Client: A histidine sits on a helix of this acylphosphatase from Neoptera, among charged and polar neighbours, and a nanobody is set against that helix.

The target sequence: MPKECSNAKLVVLEKESPTHSDEQSENTATMASREIIHVEFEVYGKVQGVFFRKNTVDQASKLKLKGWCMNTPSGTVKGAMEGDAASIREMKHWLANVGSKMSRIDKAEFRNEKSISTFTFPNFSVRH

The starting nanobody: QVQLVESGGGLVQAGGSLRLSCAASGNLFRIYSMGWYRQTPGSQRELVATIYAYGNNFAGNTNYVDSVKGRFTISGDNAKNTVYLQMSSLKPEDTAVYYCNLKQFNLRSVEEYNYWGQGTQVTVSS

Co-folded model of the target and the binder:
Amino acid sequence: MPKECSNAKLVVLEKESPTHSDEQSENTATMASREIIHVEFEVYGKVQGVFFRKNTVDQASKLKLKGWCMNTPSGTVKGAMEGDAASIREMKHWLANVGSKMSRIDKAEFRNEKSISTFTFPNFSVRH
Amino acid sequence: QVQLVESGGGLVQAGGSLRLSCAASGNLFRIYSMGWYRQTPGSQRELVATIYAYGNNFAGNTNYVDSVKGRFTISGDNAKNTVYLQMSSLKPEDTAVYYCNLKQFNLRSVEEYNYWGQGTQVTVSS
């Protein structure tokens, strides 16, 4: 009976409420969360002519990310994004699994991920 | 901390249709996927279909195993945190126990959590 095989994979250390550290965590978390992640991306599929770049700008702005995106001659959308690690992870999920309403995402690739000390872009915009 | 309740299995003749439901409850994150796996005795559990939820909406990609493309459709109802598997043109080889699955991702700690339902039997007779 395969009823129990799923329980071995469950790793739940999260509490229902916020897993906040105490009062000193803000100082430590602030220093850790000030790290800026830079990563470059390319998204494959039906991603041109479907408002993908516009929606990428809107989503990245919502997540307070900076960077750019553009259509490529090969039919993909590529770009770069910079921001805090949690926002970068959320944006990766969006680029790989959500996109614009009319898009079909076949895959998303991420490259050159690194920590940087200062933003290199002033906002998130479309490049041409 | 997530519970999955499956329903809708049963016996159906080849060529028929069946609709499975899976309702999720508990502490759902902003990003998760739900889907269906199936298993026959003596075999490994295999993927059937998945759908992504983002910001409490089932608006992400769907994926299907090749053997069910064009016959099965996965969909979601945001208000009920429920996914459905509409199965059409059923074949005897679709006979299996179908398990609902939910995977969710903690954006802060980079942890992935995986949940399974109890399974519902689908039997397709000729």
């Amino acid at each position: 009976m395969p009823k129990e095989c799923s329980n071995a994979k469950l790793v739940v250390l999260e509490k229902e409420s916020p897993t906040h550290s105490d009062e000193q965590s803000e100082n430590t978390a602030t220093m850790a969360s000030r790290e800026i992640i830079h990563v470059e991306f390319e998204v494959y599929g039906k991603v041109q002519g479907v408002f993908f770049r516009k929606n990428t700008v809107d989503q990245a702005s919502k997540l307070k990310l900076k960077g750019w995106c553009m259509n490529t001659p090969s039919g993909t959308v590529k770009g770069a994004m910079e921001g805090d690690a949690a926002s970068i992870r959320e944006m990766k999920h969006w680029l790989a699994n959500v996109g614009s309403k009319m898009s079909r995402i076949d895959k998303a690739e991420f490259r050159n991920e690194k920590s940087i000390s200062t933003f290199t872009f002033p906002n998130f915009s479309v490049r041409h | 901390q997530v519970q999955l309740v499956e329903s809708g299995g049963g016996l159906v003749q080849a060529g028929g249709s069946l609709r499975l439901s899976c309702a999720a409850s508990g502490n759902l994150f902003r990003i998760y996927s739900m889907g269906w796996y199936r298993q026959t005795p003596g075999s490994q559990r295999e993927l059937v279909a998945t759908i992504y939820a983002y910001g409490n909406n089932f608006a992400g990609n769907t994926n299907y195993v090749d053997s069910v493309k064009g016959r099965f459709t996965i969909s979601g109802d945001n208000a009920k945190n429920t996914v459905y598997l509409q199965m059409s043109s059923l074949k005897p080889e679709d006979t299996a126990v179908y398990y609902c699955n939910l995977k969710q991702f903690n954006l802060r700690s980079v942890e992935e959590y995986n949940y399974w339902g109890q399974g519902t039997q689908v039997t397709v007779s000729s």

How do they meet?

Consultant: Every structure and outcome here comes from a model's predictions, not from experiment. Numbering is sequential along each chain, not by an antibody scheme. The histidine is the target's H93, flanked by R89, E90, W94, N97 and V98. The nanobody reaches them with its three CDR loops and framework residue N61.

Client: With all swaps made on the nanobody, what does Y52Q/F105N do? Y52 in CDR2 rests on the target's N97, and F105 in CDR3 on H93.

Consultant: It underperforms the start by a wide margin in silico. The model cannot place it reliably, perhaps because small amides lack the broad faces of the rings they replace.

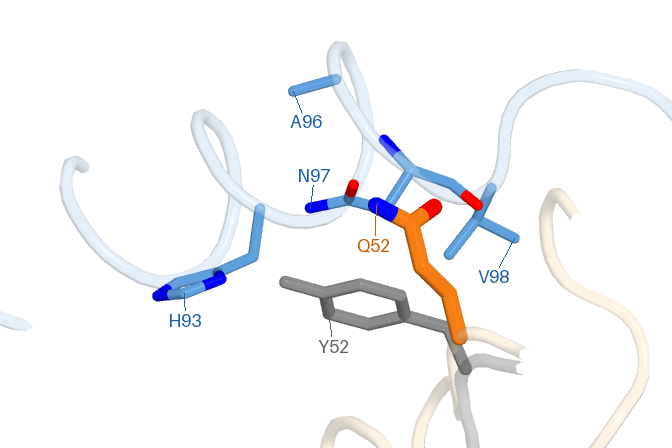
Y52Q overlaid on the earlier pose near H93, N97 and V98, with old side chains gray, new ones orange and target residues blue. The close-ups each come from a single predicted structure, whose polar contacts are dashed; the text goes by what most predictions agree on, which may be fewer bonds.

Client: What about F105S/Y115W? F105 covers the target's H93, and Y115 in CDR3 lies against its L10.

Consultant: Predicted affinity decreases sharply, and no dependable pose emerges. Serine may leave H93 uncovered, though the bulkier tryptophan could also contribute.

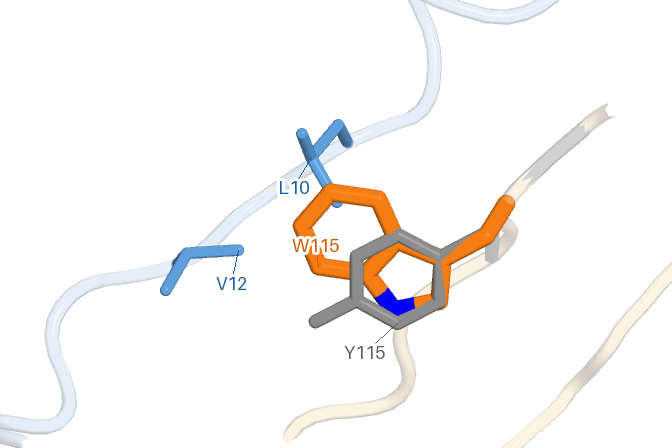
Y115W overlaid on the earlier pose beside the target's L10 and V12.

Client: And Y52H/V110L? Y52 meets the target's N97, and V110 in CDR3 leans on R89.

Consultant: This variant scores far below the start, with its placement uncertain. Histidine keeps a ring, but a smaller, more polar one that may cover the helix poorly. Leucine's share cannot be separated.

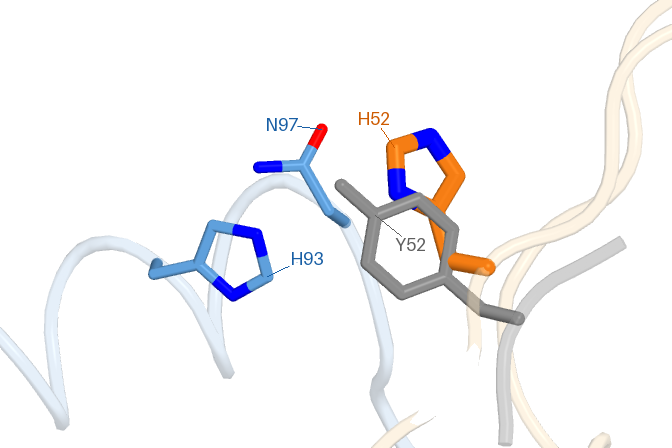
Y52H with the target's H93 and N97.

Client: How does N27D/S109H fare? Neither residue, in CDR1 and CDR3 respectively, has a lasting target contact.

Consultant: Predicted affinity is about unchanged, so the start stays. The pose shifts and Y52 gains a hydrogen bond to the target's N97, but neither new residue engages.

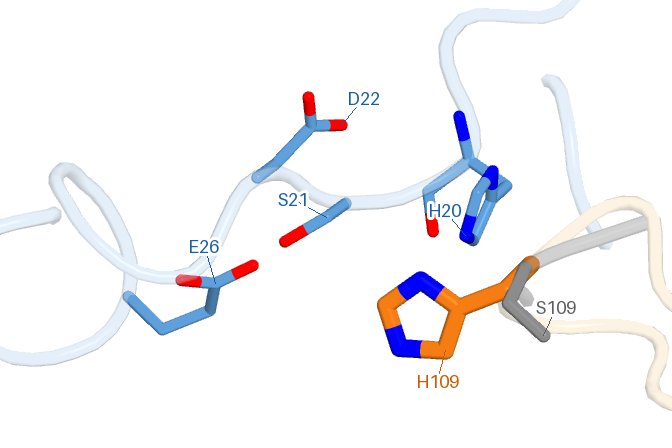
S109H near the target's H20, S21, D22 and E26, with the old binder overlaid on the new pose.

Client: Take F29S/R30H/N106R/Y115R. R30 in CDR1 forms a salt bridge with the target's E90, Y115 meets L10, and F29 and N106 have no regular partner.

Consultant: By the model, it is much less likely to bind, and its position is unresolved. Histidine, mostly neutral, is a poor substitute in a salt bridge, but any of these swaps could be responsible.

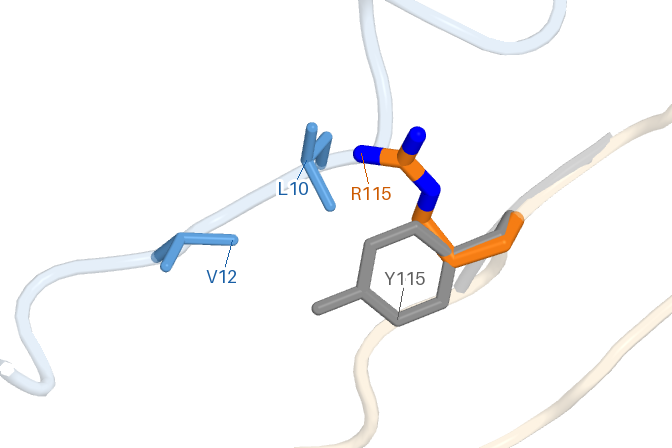
Y115R overlaid on the earlier pose beside the target's L10 and V12.

Client: What comes of R30K/V110D? R30 pairs with the target's E90, and V110 rests against R89.

Consultant: It outperforms the start in silico and becomes the best design so far. K30 keeps the salt bridge and lies against E90, while D110 adds a salt bridge with R89. The pose shifts, and Y52 hydrogen-bonds to N97. Matching charges plausibly helps, though neither swap is tested alone.

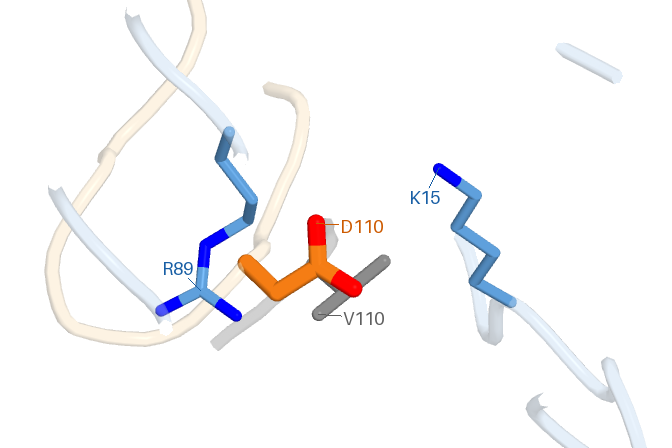
V110D with the target's K15 and R89.

Client: From there, consider L107F/R108L/D110S/E112M, all in CDR3. The backbones of L107 and R108 hydrogen-bond to the target's R89, and L107 also lies against R89 and E90. D110 pairs with R89, while E112 grazes V12.

Consultant: Predicted affinity decreases steeply, and the model finds no convincing arrangement. Backbone bonds depend on loop shape, which so many swaps may disturb.

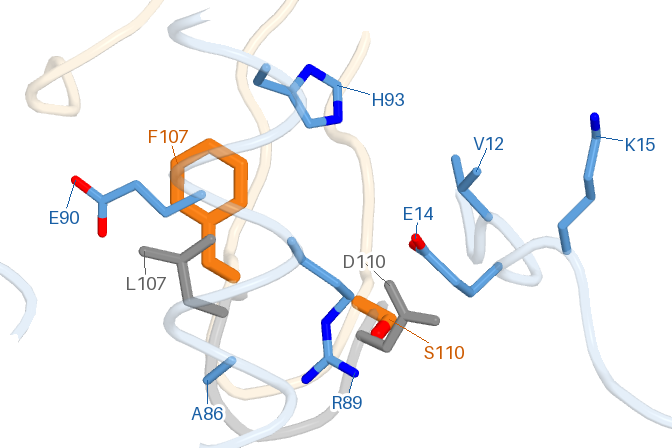
L107F/D110S with target residues including A86, R89, E90 and H93.

Client: What of L28I/G55R/A59T/N106D? These positions span the three loops, and none holds a consistent target contact.

Consultant: It scores above the best design so far and replaces it. R55 in CDR2 forms a salt bridge with the target's E90, while the other new residues stay unengaged. The pose shifts, and K30 no longer lies snugly against E90. The added charge pair is the likeliest explanation, although it is not isolated.

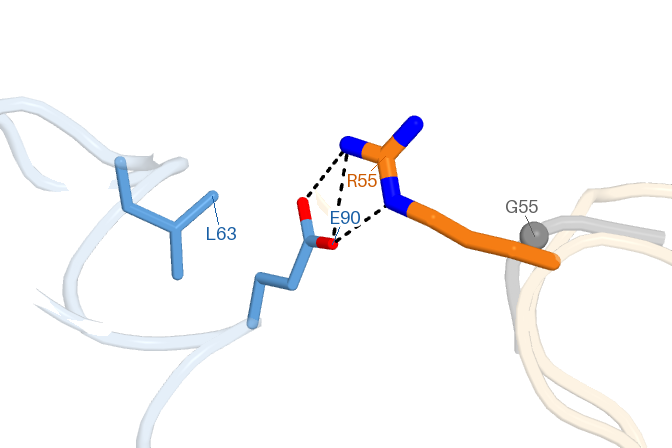
G55R with the target's L63 and E90.

Client: How about N27I/S109G/D110Y/E111Y? D110 is salt-bridged to the target's R89, S109 brushes it, and N27 and E111 have no stable partner.

Consultant: This one badly underperforms in silico and has no trustworthy pose. Bulky tyrosines replacing acids may crowd CDR3 or change its shape.

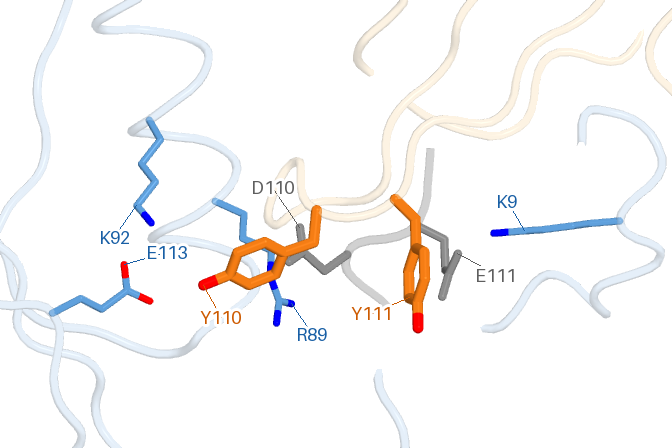
D110Y/E111Y overlaid on the earlier pose near the target's K9, R89, K92 and E113.

Client: And Y52L/R55Y/R108Y/N114T? Y52 now hydrogen-bonds to the target's H93 and covers N97 and V98. R55 pairs with E90, R108's backbone bonds to R89, and N114 skims C5.

Consultant: The model rates it far less likely to bind and cannot settle its position. Losing the ring at 52 and the charge at 55 could each be costly.

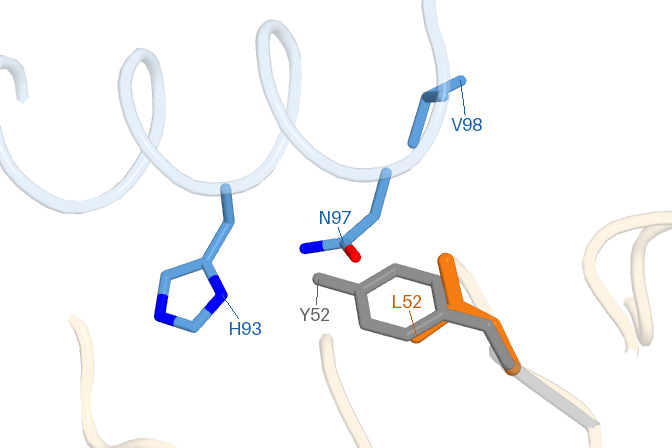
Y52L overlaid on the earlier pose by the target's H93, N97 and V98.

Client: What happens with Y52E/F105H? Y52 spans the target's H93, N97 and V98, and F105 sits on H93.

Consultant: It scores well below the best design so far. In a shifted pose, E52 only grazes H93 and N97, and H105 merely brushes R89. Y54 picks up H93 and L107 reaches A86, but I31 leaves E90. Polar replacements apparently cannot hold the helix as the larger rings do.

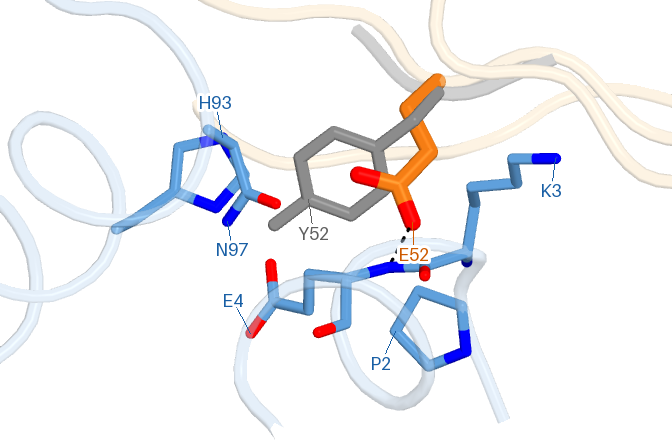
Y52E near target residues including H93 and N97, with the old binder overlaid on the new pose.

Client: Suppose the variant is F105L/L107P. F105 meets the target's H93, while L107 lies on R89 and E90 and bonds to R89 through its backbone.

Consultant: Predicted affinity decreases greatly. Yet L105 still touches H93, and P107 keeps the backbone bond while resting on A86 and E90. The pose shifts, costing the hydrogen bonds from Y52 to H93 and from N61 to N97's backbone. A smaller side chain or a stiffer loop may be unseating contacts elsewhere.

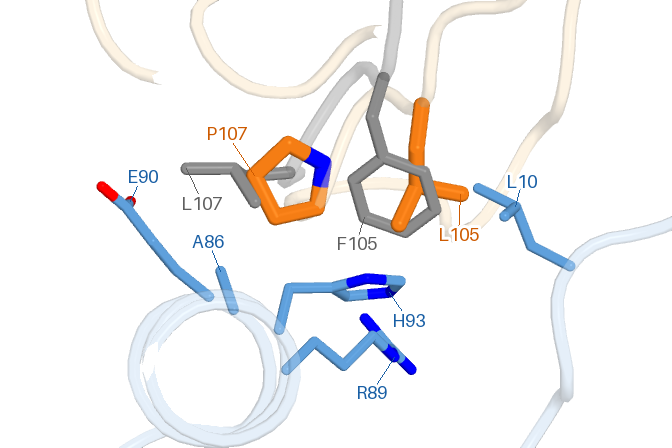
F105L/L107P with the target's L10, A86, R89, E90 and H93.

Client: What does F29M/F105Q give? F29 in CDR1 has no lasting contact, and F105 covers the target's H93.

Consultant: It underperforms heavily in silico. The nanobody takes a different pose, with neither new residue engaged. Since only F105 had a contact to lose, its ring is the main suspect.

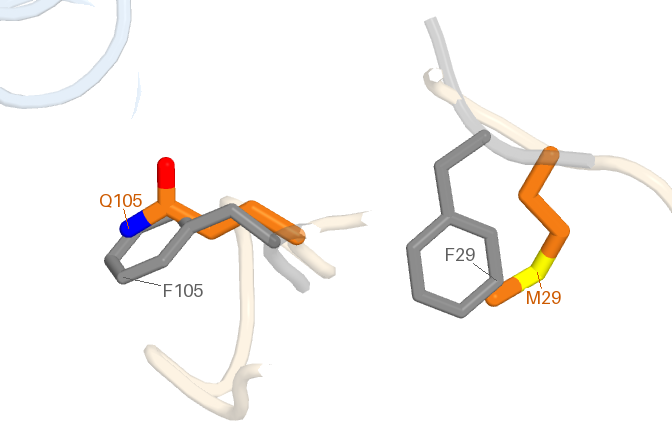
F29M/F105Q with the old binder overlaid on the new pose and no target residue close enough to draw.

Client: And Y32F/E112S, in CDR1 and CDR3? Neither residue is in regular contact with the target at this point.

Consultant: By the model, it is more likely to bind, so it becomes the best design so far. The pose is different, but F32 stays unengaged and S112 only skims the target's E4. These contacts do not explain the gain.

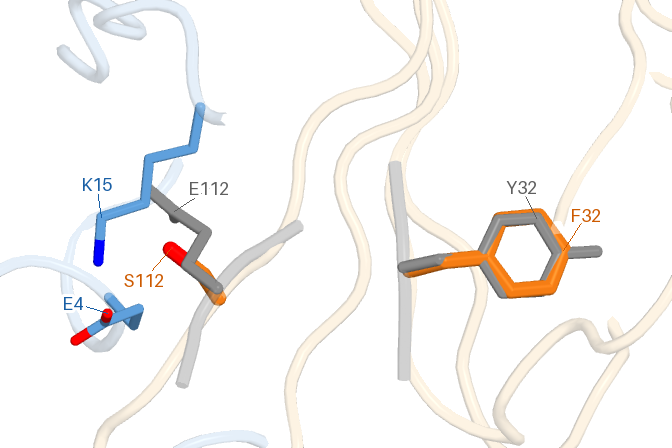
Y32F/E112S near the target's E4 and K15, with the old binder overlaid on the new pose.

Client: Consider F29M/Y52N/Y54H/Y113P. Y52 hydrogen-bonds to the target's H93 and N97 and covers N97 and V98. Y54, also in CDR2, bonds to Q59 and E90 and lies against E90, W94 and V98. Y113 grazes K15, and F29 has no steady partner.

Consultant: It scores far below the best design so far, and its placement is unreliable. Shrinking both CDR2 tyrosines probably strips away much of the contact surface, and proline may also distort CDR3.

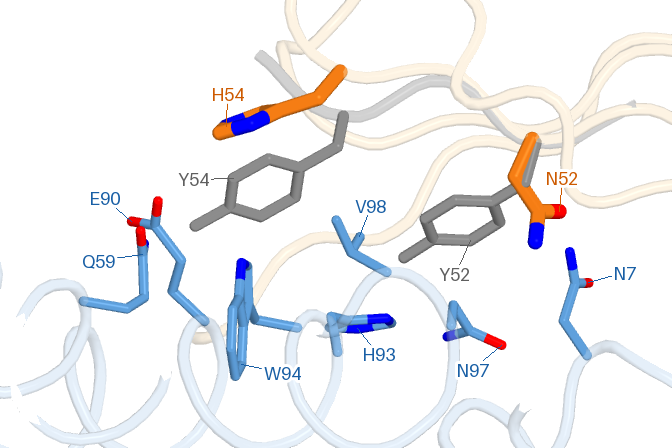
Y52N/Y54H overlaid on the earlier pose among target residues including Q59, E90, H93, W94, N97 and V98.

Client: What about F105W/Y113N? F105 rests on the target's H93, and Y113 lightly touches K15.

Consultant: It performs about the same in silico and is not kept. The pose shifts, with W105 still on H93 and N113 unengaged. Another large aromatic ring seems able to do phenylalanine's job.

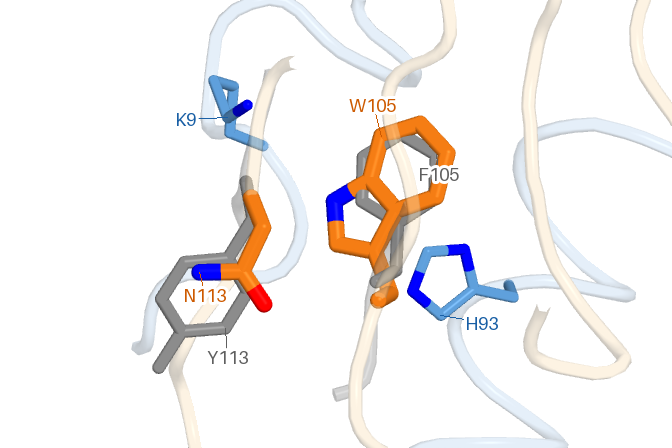
F105W/Y113N near the target's K9 and H93, with the old binder overlaid on the new pose.

Client: And Y52F/T59N/D110G/Y115N? Y52 bonds to the target's H93 and N97 and covers N97 and V98. T59 brushes N97, D110 pairs with R89, and Y115 no longer has a stable contact.

Consultant: Predicted affinity increases, and these swaps are kept. In a different pose, F52 lies against H93, N97 and V98. N59 grazes V98, G110 grazes R89, and N115 stays unengaged. No swap earns the credit alone, but the hydroxyl at 52 and the salt bridge at 110 both appear dispensable here.

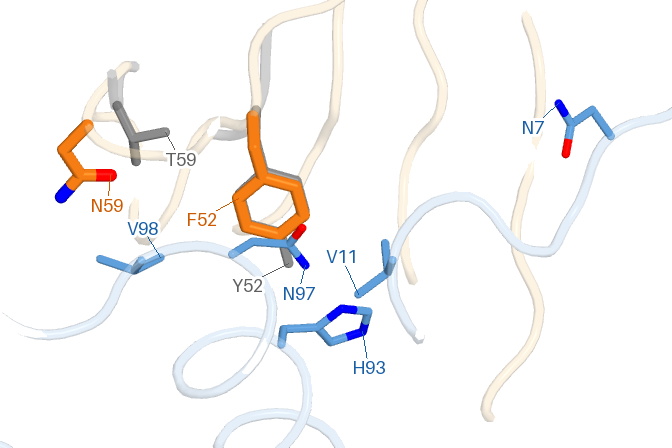
Y52F/T59N with the target's N7, V11, H93, N97 and V98.

Client: Which design is best overall?

Consultant: That one, which carries L28I/R30K/Y32F/Y52F/G55R/A59N/N106D/V110G/E112S/Y115N. It scores far above the start, and the model is confident of its interface.

Its sequence: QVQLVESGGGLVQAGGSLRLSCAASGNIFKIFSMGWYRQTPGSQRELVATIFAYRNNFNGNTNYVDSVKGRFTISGDNAKNTVYLQMSSLKPEDTAVYYCNLKQFDLRSGESYNNWGQGTQVTVSS

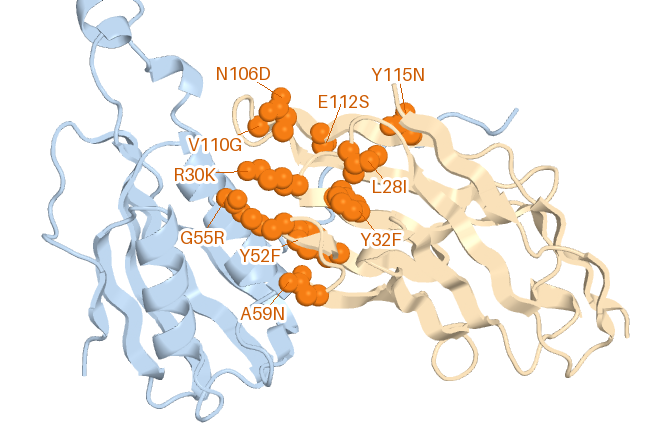
The final complex, with the target pale blue, the binder pale orange and side chains that differ from the start as orange spheres.

Client: So what does this target want from a binder?

Consultant: The predictions favor large aromatic rings laid along the helix. Binder position 52 suits phenylalanine or tyrosine over the target's H93, N97 and V98, and 105 suits phenylalanine or tryptophan on H93. Y54 combines cover for W94 and V98 with hydrogen bonds to Q59 and E90, so tyrosine fits there.

They also favor a positive partner for the target's E90, supplied by R55, with hydrophobic I31 against E90 and H93. The backbones of L107 and R108 hold the target's R89, while N61 hydrogen-bonds to the backbone at its A96, N97 and I105. Neither I31 nor N61 is ever varied, so their value is inferred from contacts alone.

By these predictions, avoid smaller, polar or aliphatic residues at 52 and 105, and be wary of changing 54, 107 or 108. Every variant that does so fares much worse, though always with several swaps at once.